A glutamate flanked by isoleucine and leucine, midway along the target's last helix, is the landmark of this site. The target is hydroxyacylglutathione hydrolase from Sporosarcina, and the binder is an antibody Fv.

Target sequence: MENNLFCGDALFSAGCGRVFTVDYKAQYETLQKFKRLDDAITVYPGHEYTETNLRFAYDMHPENEKISKSLEEVQELRAKGQPTLPTTIGREKEINLFLQVETLEDFIELRNARDAL

Starting heavy and light chains: VH: EVQLQESGPSLVKPSQTLSLTCSVTGDSEYDGLWSWIRKFPGNKLEYMGYIINEEEAVYHPSLKSRISITRDTSKNQYYLQLNSVTTEDTATYYCASIGQGVWGAGTTVTVSS VL: DIVLTQSPATLSVTPGDSVSLSCRASQSRIVFRHWYQQKSHESPRLLIKYRRILASGIPSRFSGSGSGTDFTLSINSVETEDFGMYFCQQSVNGTTTFGGGTKLEIK

Modelled complex:
């Protein structure tokens, strides 16, 4: 077990992949397993959607200072053409709403909210 | 576009089981929450529960002992059963896809002897 | 247990007025909030999804806002077709709750 997670489209920085079949439970349970990993584990998502995902997270919770600070940092990186990945489990626990929901029902609602944008 | 339509009896006697069908047509490839909601006289809405797939139903705690929601994907239908009804169950019943904001037209059910 | 308190219960206005309808929730965390309109003898119609996103086909005079425990539906320049009932709805921890409603009626 190394300090790296290669997660494909299951987890993005500040987001998760779409569910294009009604398999929400499987994805939710996978993310709950990732949430239990060591905070220091480096996460390598299959795609970089970080800024768009953080804009969504900020829209949902503009009062969350960790999300707003992370959005500013990511905007600066992208303005300089610099990557926003990898990330860590610890960072994702602070900014990724899909890791913060506590029920399958809330996961489904959050995924649908993101898809509506 | 998803369309929903309720069907079932308009009159049920106390102590009987209320059974309703929701027929789903149109694009249903997304949406994980197939719900039942009812509106009482006096304009109060109550969320009764939902089903995600053919096997995972979740119910409002006040109804858990007497409600069943099931789905038949091959028929594109899902169902409400409410056991041991009383006159307090008189309401307009809606099926809805909460994630898409789509509701059926509603069916009024009166519980009366 | 989440309680949604809508105010006022009734709002009497003249067409052309701008109005705001209030919904207060008992808790502020990750929640999903929507606004519905229901006219007499019709099913509820989704107006605003996820606090601020206008549902398909809804006129731009409707808008949603708010954060924390307080949420607002605004109607700029009420039209005669806007009279009816308005409900807020919230989902959290697998529990869906509706507010008691606000009746928008002609003065």
């Amino acid at each position: 077990m190394e300090n790296n997670l290669f997660c494909g489209d299951a987890l993005f920085s500040a987001g998760c992949g779409r569910v294009f079949t009604v398999d929400y439970k499987a994805q939710y349970e996978t993310l709950q397993k990732f949430k239990r990993l060591d905070d220091a584990i480096t996460v390598y998502p299959g795609h970089e959607y970080t800024e768009t995902n953080l804009r969504f997270a900020y829209d949902m919770h503009p009062e969350n200072e960790k999300i707003s600070k992370s959005l500013e940092e990511v905007q600066e990186l992208r303005a300089k053409g610099q990557p926003t990945l990898p990330t860590t489990i610890g960072r994702e626990k602070e900014i990724n709403l899909f890791l913060q929901v506590e029920t399958l029902e809330d996961f489904i609602e959050l995924r649908n909210a993101r898809d509506a944008l | 576009e998803v369309q929903l339509q309720e069907s079932g009896p308009s009159l049920v006697k106390p102590s009987q089981t209320l059974s309703l069908t929701c027929s789903v047509t149109g694009d249903s490839e997304y949406d994980g929450l197939w719900s039942w909601i009812r509106k009482f006289p006096g304009n109060k809405l109550e969320y009764m529960g939902y089903i995600i797939n053919e096997e995972e139903a979740v119910y409002h705690p006040s109804l858990k002992s007497r409600i069943s929601i099931t789905r038949d994907t091959s028929k594109n239908q899902y169902y409400l059963q409410l056991n041991s009804v009383t006159t307090e169950d008189t309401a307009t019943y809606y099926c809805a896809s909460i994630g898409q904001g789509v509701w059926g037209a509603g069916t009024t059910v009166t519980v009366s002897s | 247990d989440i309680v949604l308190t809508q105010s006022p219960a009734t709002l009497s206005v003249t067409p052309g007025d701008s109005v705001s309808l209030s919904c207060r929730a008992s808790q502020s965390r990750i929640v999903f909030r929507h606004w519905y309109q229901q006219k007499s003898h019709e099913s509820p119609r989704l107006l605003i999804k996820y606090r601020r996103i206008l549902a398909s086909g809804i006129p731009s005079r409707f808008s949603g806002s708010g954060s924390g425990t307080d949420f607002t539906l605004s109607i700029n320049s009420v039209e005669t077709e806007d009279f009816g009932m308005y409900f807020c709805q919230q989902s959290v921890n697998g529990t869906t709750t509706f507010g008691g409603g606000t009746k928008l009626e002609i003065k």

All structures and binding effects described here are computed, not measured. Numbering runs sequentially along each chain, and binder residues are marked heavy or light.

## Step 1: Light 30

What does I to Y at light position 30, in CDR-L1, do? It is predicted to diminish binding. Neither the starting design nor the variant docks reliably, so contacts cannot explain why.

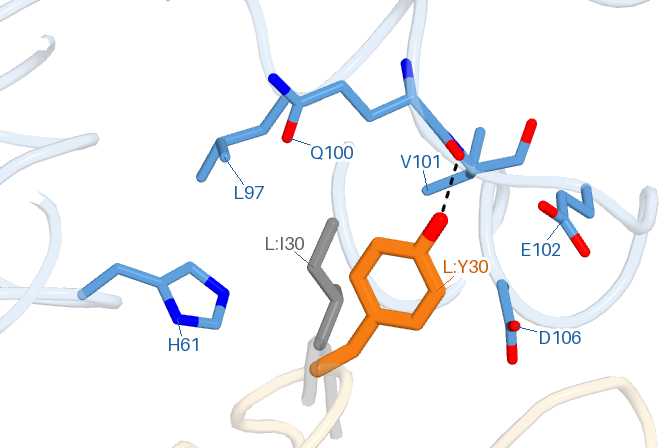
Light I to Y at position 30, old side chain gray and new orange, with target residues including H61, Q100 and V101 in blue. Each close-up shows one of several predicted models, with close polar atoms joined by dashes; the text follows the consensus of the predictions, so the two can differ.

## Step 2: Light 30 and 50

What about I to M at light position 30 with Y to R at light position 50? Predicted binding diminishes. Again, there is no dependable pose to interpret.

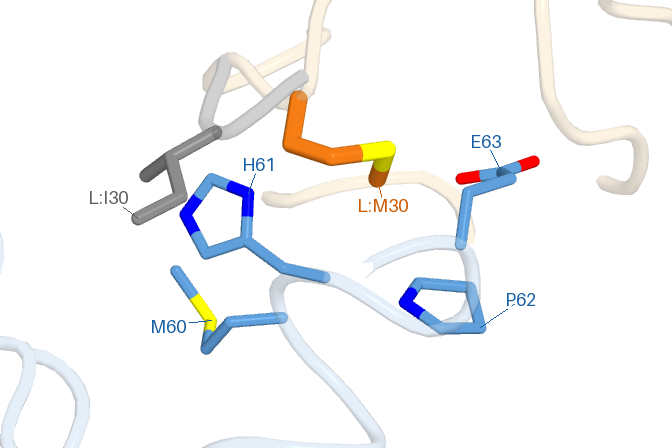
Light I to M at position 30 near target M60 and H61, with the old binder overlaid on the new pose.

## Step 3: Light 32, 49 and 93

How does the light chain take F to V at position 32, K to I at framework position 49 and N to R at position 93? Together they are predicted to diminish binding. The pose remains uncertain, and no single substitution can be blamed.

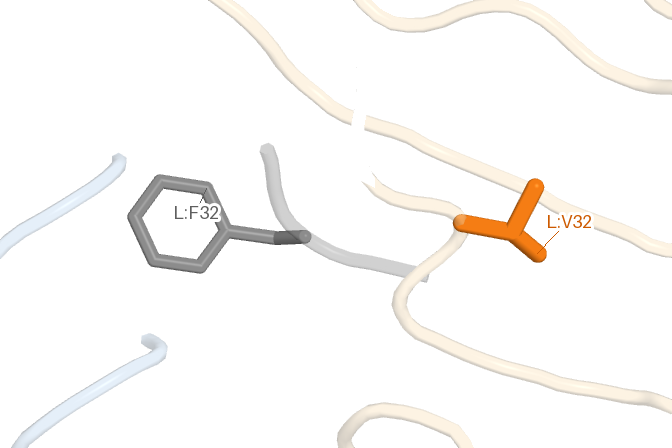
Light F to V at position 32, with the old binder overlaid on the new pose and no target residue close enough to draw.

## Step 4: Light 93

Does N to H at light position 93, in CDR-L3, matter? It is expected to diminish binding, for reasons the unsettled pose cannot reveal. The starting design stays.

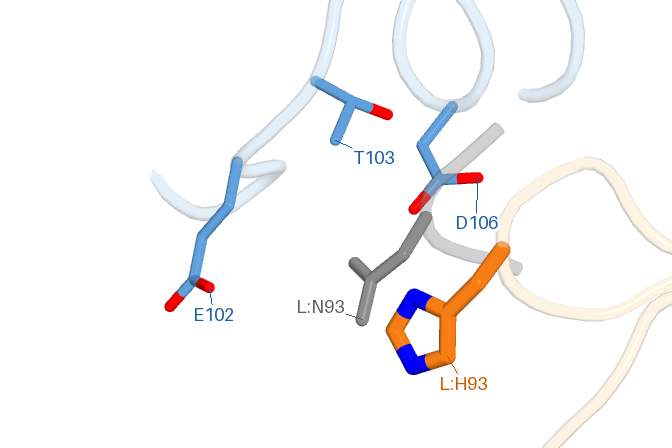
Light N to H at position 93, with target E102, T103 and D106.

## Step 5: Heavy 31 and 52

What follows from D to N at heavy position 31 and I to Y at heavy position 52? The pair is predicted to boost binding and is carried forward.

A credible pose now appears. Heavy N31 rests against target V22, while heavy Y52, in CDR-H2, meets target L104 and I108 and hydrogen-bonds to the backbone of target Y24. Tyrosine plausibly suits this spot by combining a broad ring with a polar tip, though either substitution may contribute.

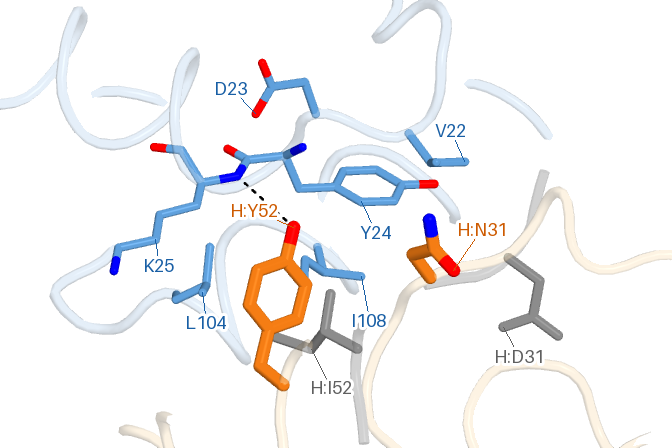
Heavy I to Y at position 52 and D to N at position 31, with target V22, Y24, L104 and I108.

## Step 6: Light 29 and 50

How do R to N at light position 29 and Y to L at light position 50 fare? They are predicted to diminish binding relative to the best design so far.

Light R29 has a salt bridge to target E102 and a backbone hydrogen bond to target H61. Light Y50 hydrogen-bonds to target E109 and lies against target N112 and A113. The variant cannot be placed reliably, perhaps because it gives up both the charge and the ring.

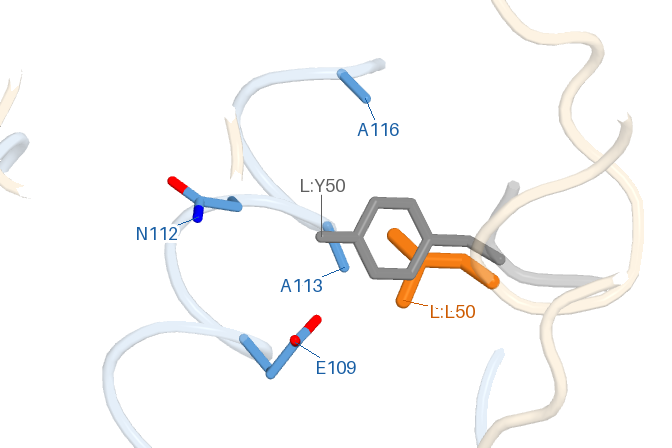
Light Y to L at position 50, overlaid on the earlier pose, with target E109, N112, A113 and A116.

## Step 7: Heavy 53 and 56

What happens with N to D at heavy position 53 and E to T at heavy position 56? Modelled binding gets a boost, and both are kept.

The salt bridge to target K25 passes from heavy E56 to heavy D53, where the asparagine had no steady partner. Heavy T56 hydrogen-bonds to the same lysine. Holding it with two side chains may outweigh the lost contact between light I30 and target V101.

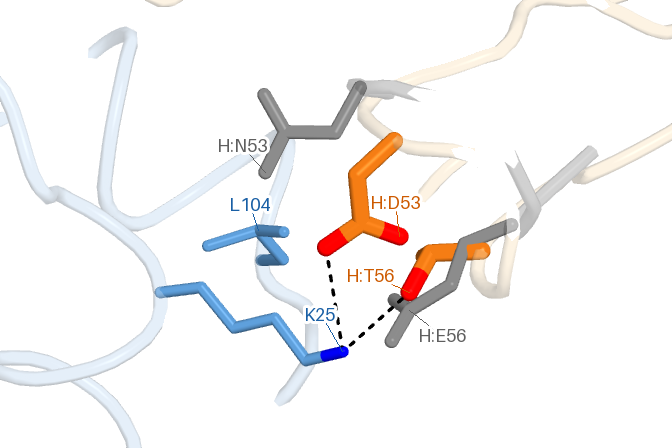
Heavy E to T at position 56 and N to D at position 53, with target K25 and L104.

## Step 8: Heavy 99, light 53 and 92

What comes of G to L at heavy position 99, I to V at light position 53 and V to G at light position 92? They are predicted to boost binding and join the best design so far.

In CDR-H3, heavy G99 only grazes target N112, whereas leucine packs against target I108. Light V53 keeps target A116 and adds target L117, while light position 92 still just brushes target D106. Light F32 gains target A113 and light R52 gains target L117, although light G94 loses a backbone hydrogen bond to target T103. Broader nonpolar packing probably explains the shared gain.

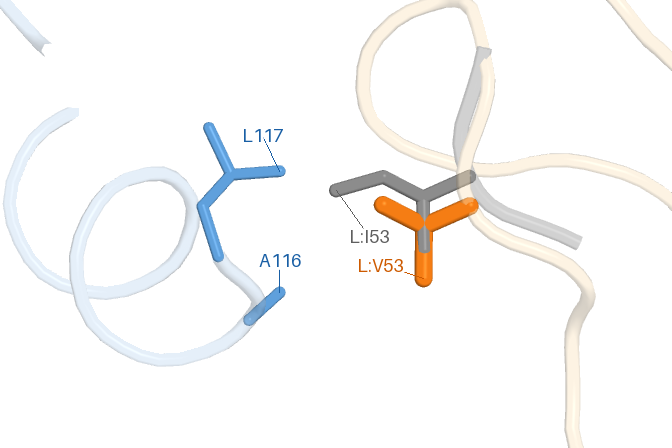
Light I to V at position 53, with target A116 and L117.

## Step 9: Heavy 53 and 99

And D to E at heavy position 53 with L to D at heavy position 99? This combination is predicted to diminish binding sharply.

Heavy E53 loses the salt bridge to target K25 and approaches the like-charged target D23. Heavy D99 scarcely reaches target I108. Light Y50 also loses its hydrogen bond to target E109, and light R52 leaves target L117. Repulsion and lost packing may both count.

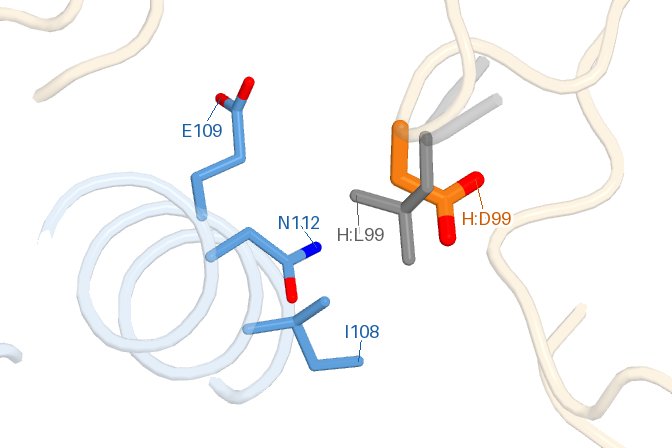
Heavy L to D at position 99, with target I108, E109 and N112.

## Step 10: Heavy 52 and light 31

Where do Y to M at heavy position 52 and V to I at light position 31 lead? Computed binding diminishes.

Heavy M52 touches target L104 and E105 but loses tyrosine's packing against target Y24, K25 and I108, and its hydrogen bonds to the backbone of the first two. Heavy T56 also releases target K25. Light I31 makes only glancing contacts, so the missing tyrosine is the likelier cause.

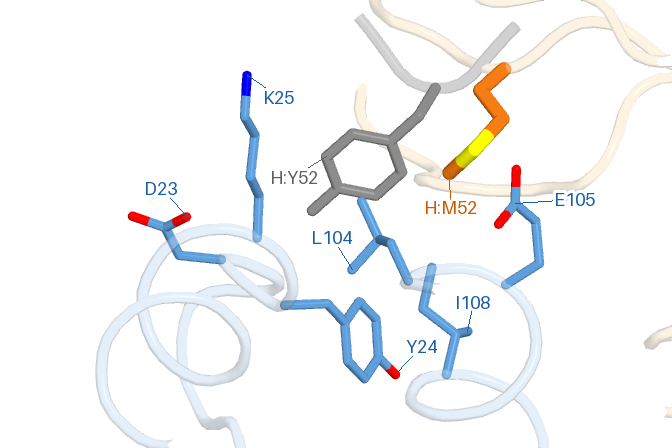
Heavy Y to M at position 52, with target Y24, K25, L104, E105 and I108.

## Step 11: Heavy 50

What is the effect of Y to V at heavy position 50? On its own, it is predicted to diminish binding greatly.

The tyrosine lies against target E105 and hydrogen-bonds to it, while valine hardly reaches. Heavy Y52 also loses contacts with target Y24 and K25, suggesting that one ring helps position the other.

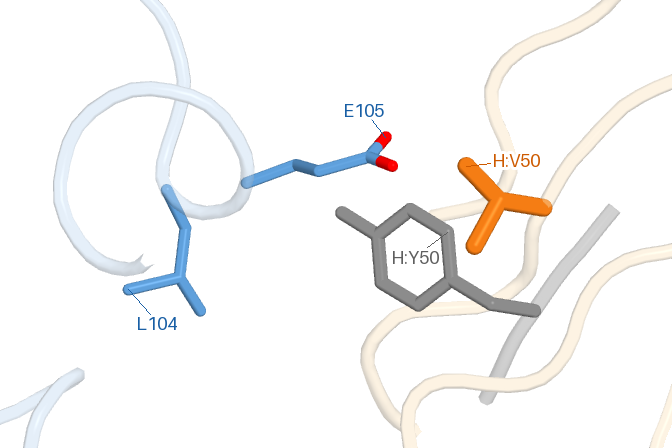
Heavy Y to V at position 50, with target L104 and E105.

## Step 12: Heavy 30, light 94 and 95

How about Y to T at heavy position 30, G to P at light position 94 and T to H at light position 95? Predicted binding is essentially unchanged, and none is kept.

Heavy 30 and light 95 have no lasting target contact before or after. Light P94 loses glycine's backbone hydrogen bond to target D106, a cost that seems small or offset.

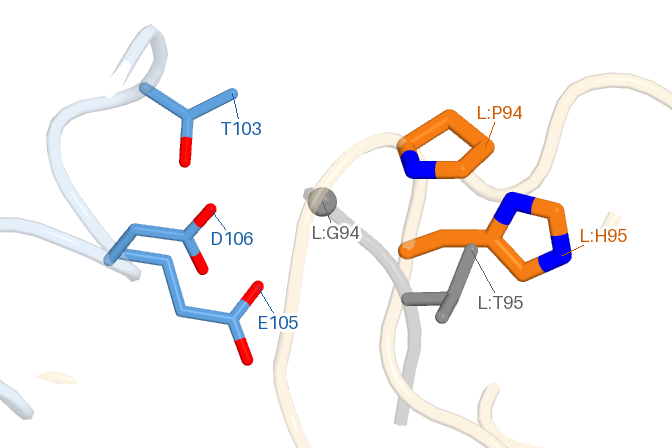
Light G to P at position 94 and T to H at position 95, with target T103, E105 and D106.

## Step 13: Light 30

What does I to S at light position 30 do? It is predicted to boost binding and is carried forward.

Serine gives up isoleucine's contacts with target H61 and Q100, and light Y50 loses packing and a hydrogen bond with target E109. However, light V31 now settles against target M60 and H61. A small residue may let the loop sit better, consistent with the earlier tyrosine and methionine results.

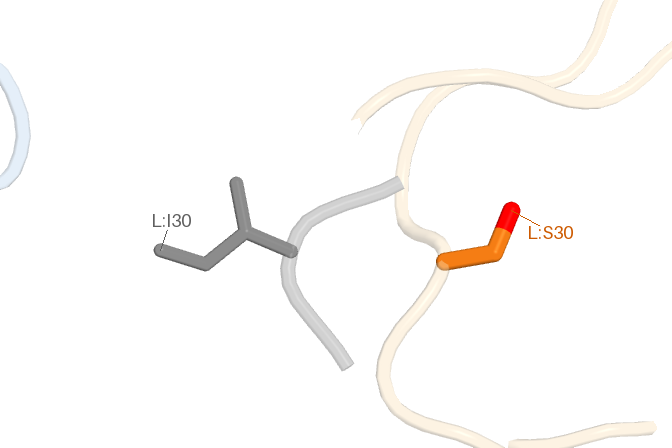
Light I to S at position 30, with the old binder overlaid on the new pose and no target residue near enough to draw.

## Step 14: Light 31, 32 and 51

How does the light chain respond to V to L at position 31, F to Y at position 32 and R to A at position 51? Binding is expected to diminish steeply.

Light A51 lacks arginine's salt bridge and hydrogen bond to target D59, and light L31 loses target M60. Light Y32 keeps the ring's contacts and adds a hydrogen bond to the backbone of target L110. The lost charge pair is a plausible cause, but is not tested alone.

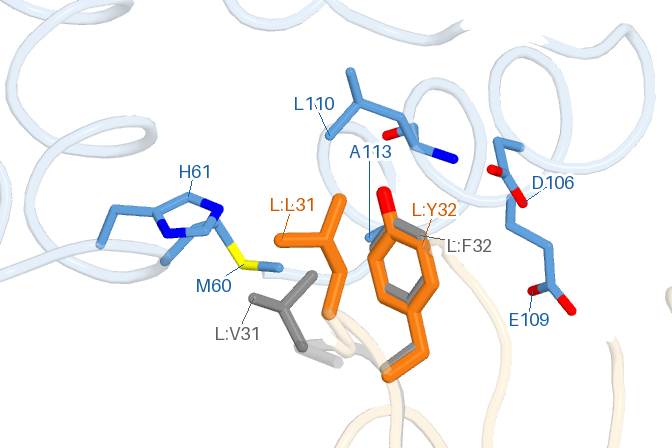
Light F to Y at position 32 and V to L at position 31, with target M60, H61, E109, L110 and A113.

## Step 15: Heavy 33 and light 96

What results from L to A at heavy position 33 and T to P at light position 96? They are predicted to diminish binding severely.

Heavy L33 covers target E105 and I108, whereas heavy A33 and light P96 merely skim target E105. Light-chain contacts with target A116 and L117 also disappear. New hydrogen bonds from heavy Y47 and Y50 to target E105 apparently cannot compensate.

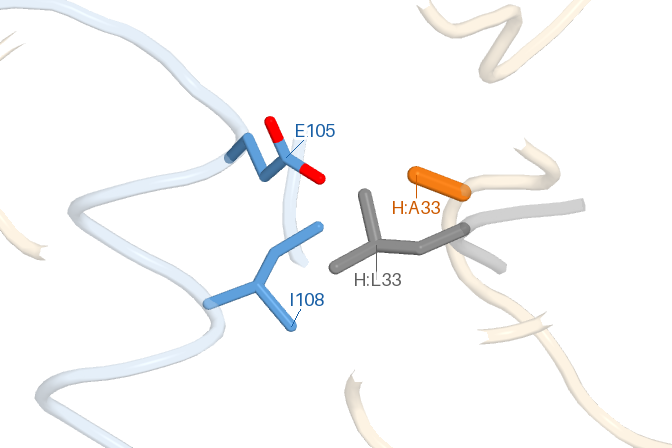
Heavy L to A at position 33, with target E105 and I108.

## Step 16: Heavy 29 and light 30

What do E to I at heavy position 29 and S to R at light position 30 bring? Modelled binding diminishes greatly.

Heavy I29 loses a faint contact with target V22. Light R30 reaches target H61 and the backbone of target Q100, but light V31 loses target H61 and light R52 loses target L117. Bulk at light 30 may again hinder its neighbour.

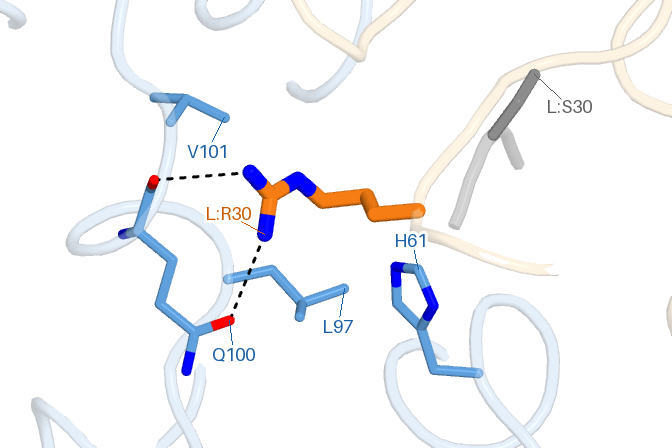
Light S to R at position 30 near target H61 and Q100, with the old binder overlaid on the new pose.

## What this target wants

The overall best design comes from step 13 and includes the substitutions of steps 5, 7 and 8. It is predicted to bind far better than the start, with moderate confidence in the interface.

Final heavy and light chains: VH: EVQLQESGPSLVKPSQTLSLTCSVTGDSEYNGLWSWIRKFPGNKLEYMGYIYDEETAVYHPSLKSRISITRDTSKNQYYLQLNSVTTEDTATYYCASILQGVWGAGTTVTVSS VL: DIVLTQSPATLSVTPGDSVSLSCRASQSRSVFRHWYQQKSHESPRLLIKYRRVLASGIPSRFSGSGSGTDFTLSINSVETEDFGMYFCQQSGNGTTTFGGGTKLEIK

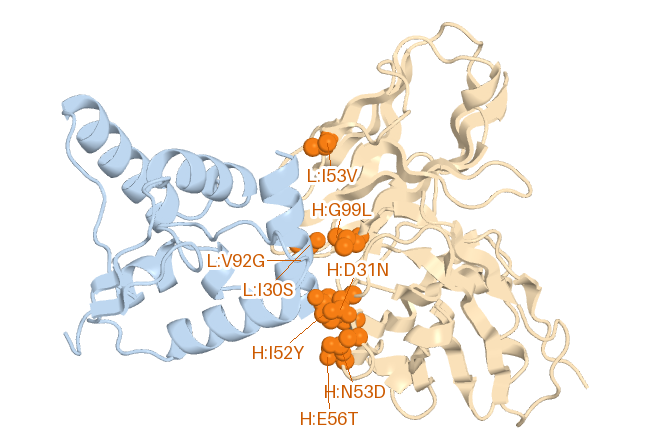
The final complex, target pale blue and binder pale orange, with side chains that differ from the start as orange spheres.

The predictions favor aromatic and aliphatic side chains along the target's last helix. Heavy Y50 and L33 cover target E105, and heavy L33, L99 and Y52 meet target I108, with that last tyrosine also bonding to the backbone of target Y24 and K25. Light F32, Y50 and V53 continue the packing toward target L117, while light H34 and S91 hydrogen-bond to the central glutamate, target E109.

At the edges, they favor matched charges and polar partners: heavy D53 and T56 for target K25, and light R51 and R52 for target D59. A small residue at light 30 appears to help light V31 reach target M60 and H61.

They disfavor bulk at light 30 and valine at heavy 50. Combined substitutions also caution against shrinking heavy 33, removing the tyrosines at heavy 52 or light 50, losing light R51, lengthening the acid at heavy 53, or placing an acid beside target I108.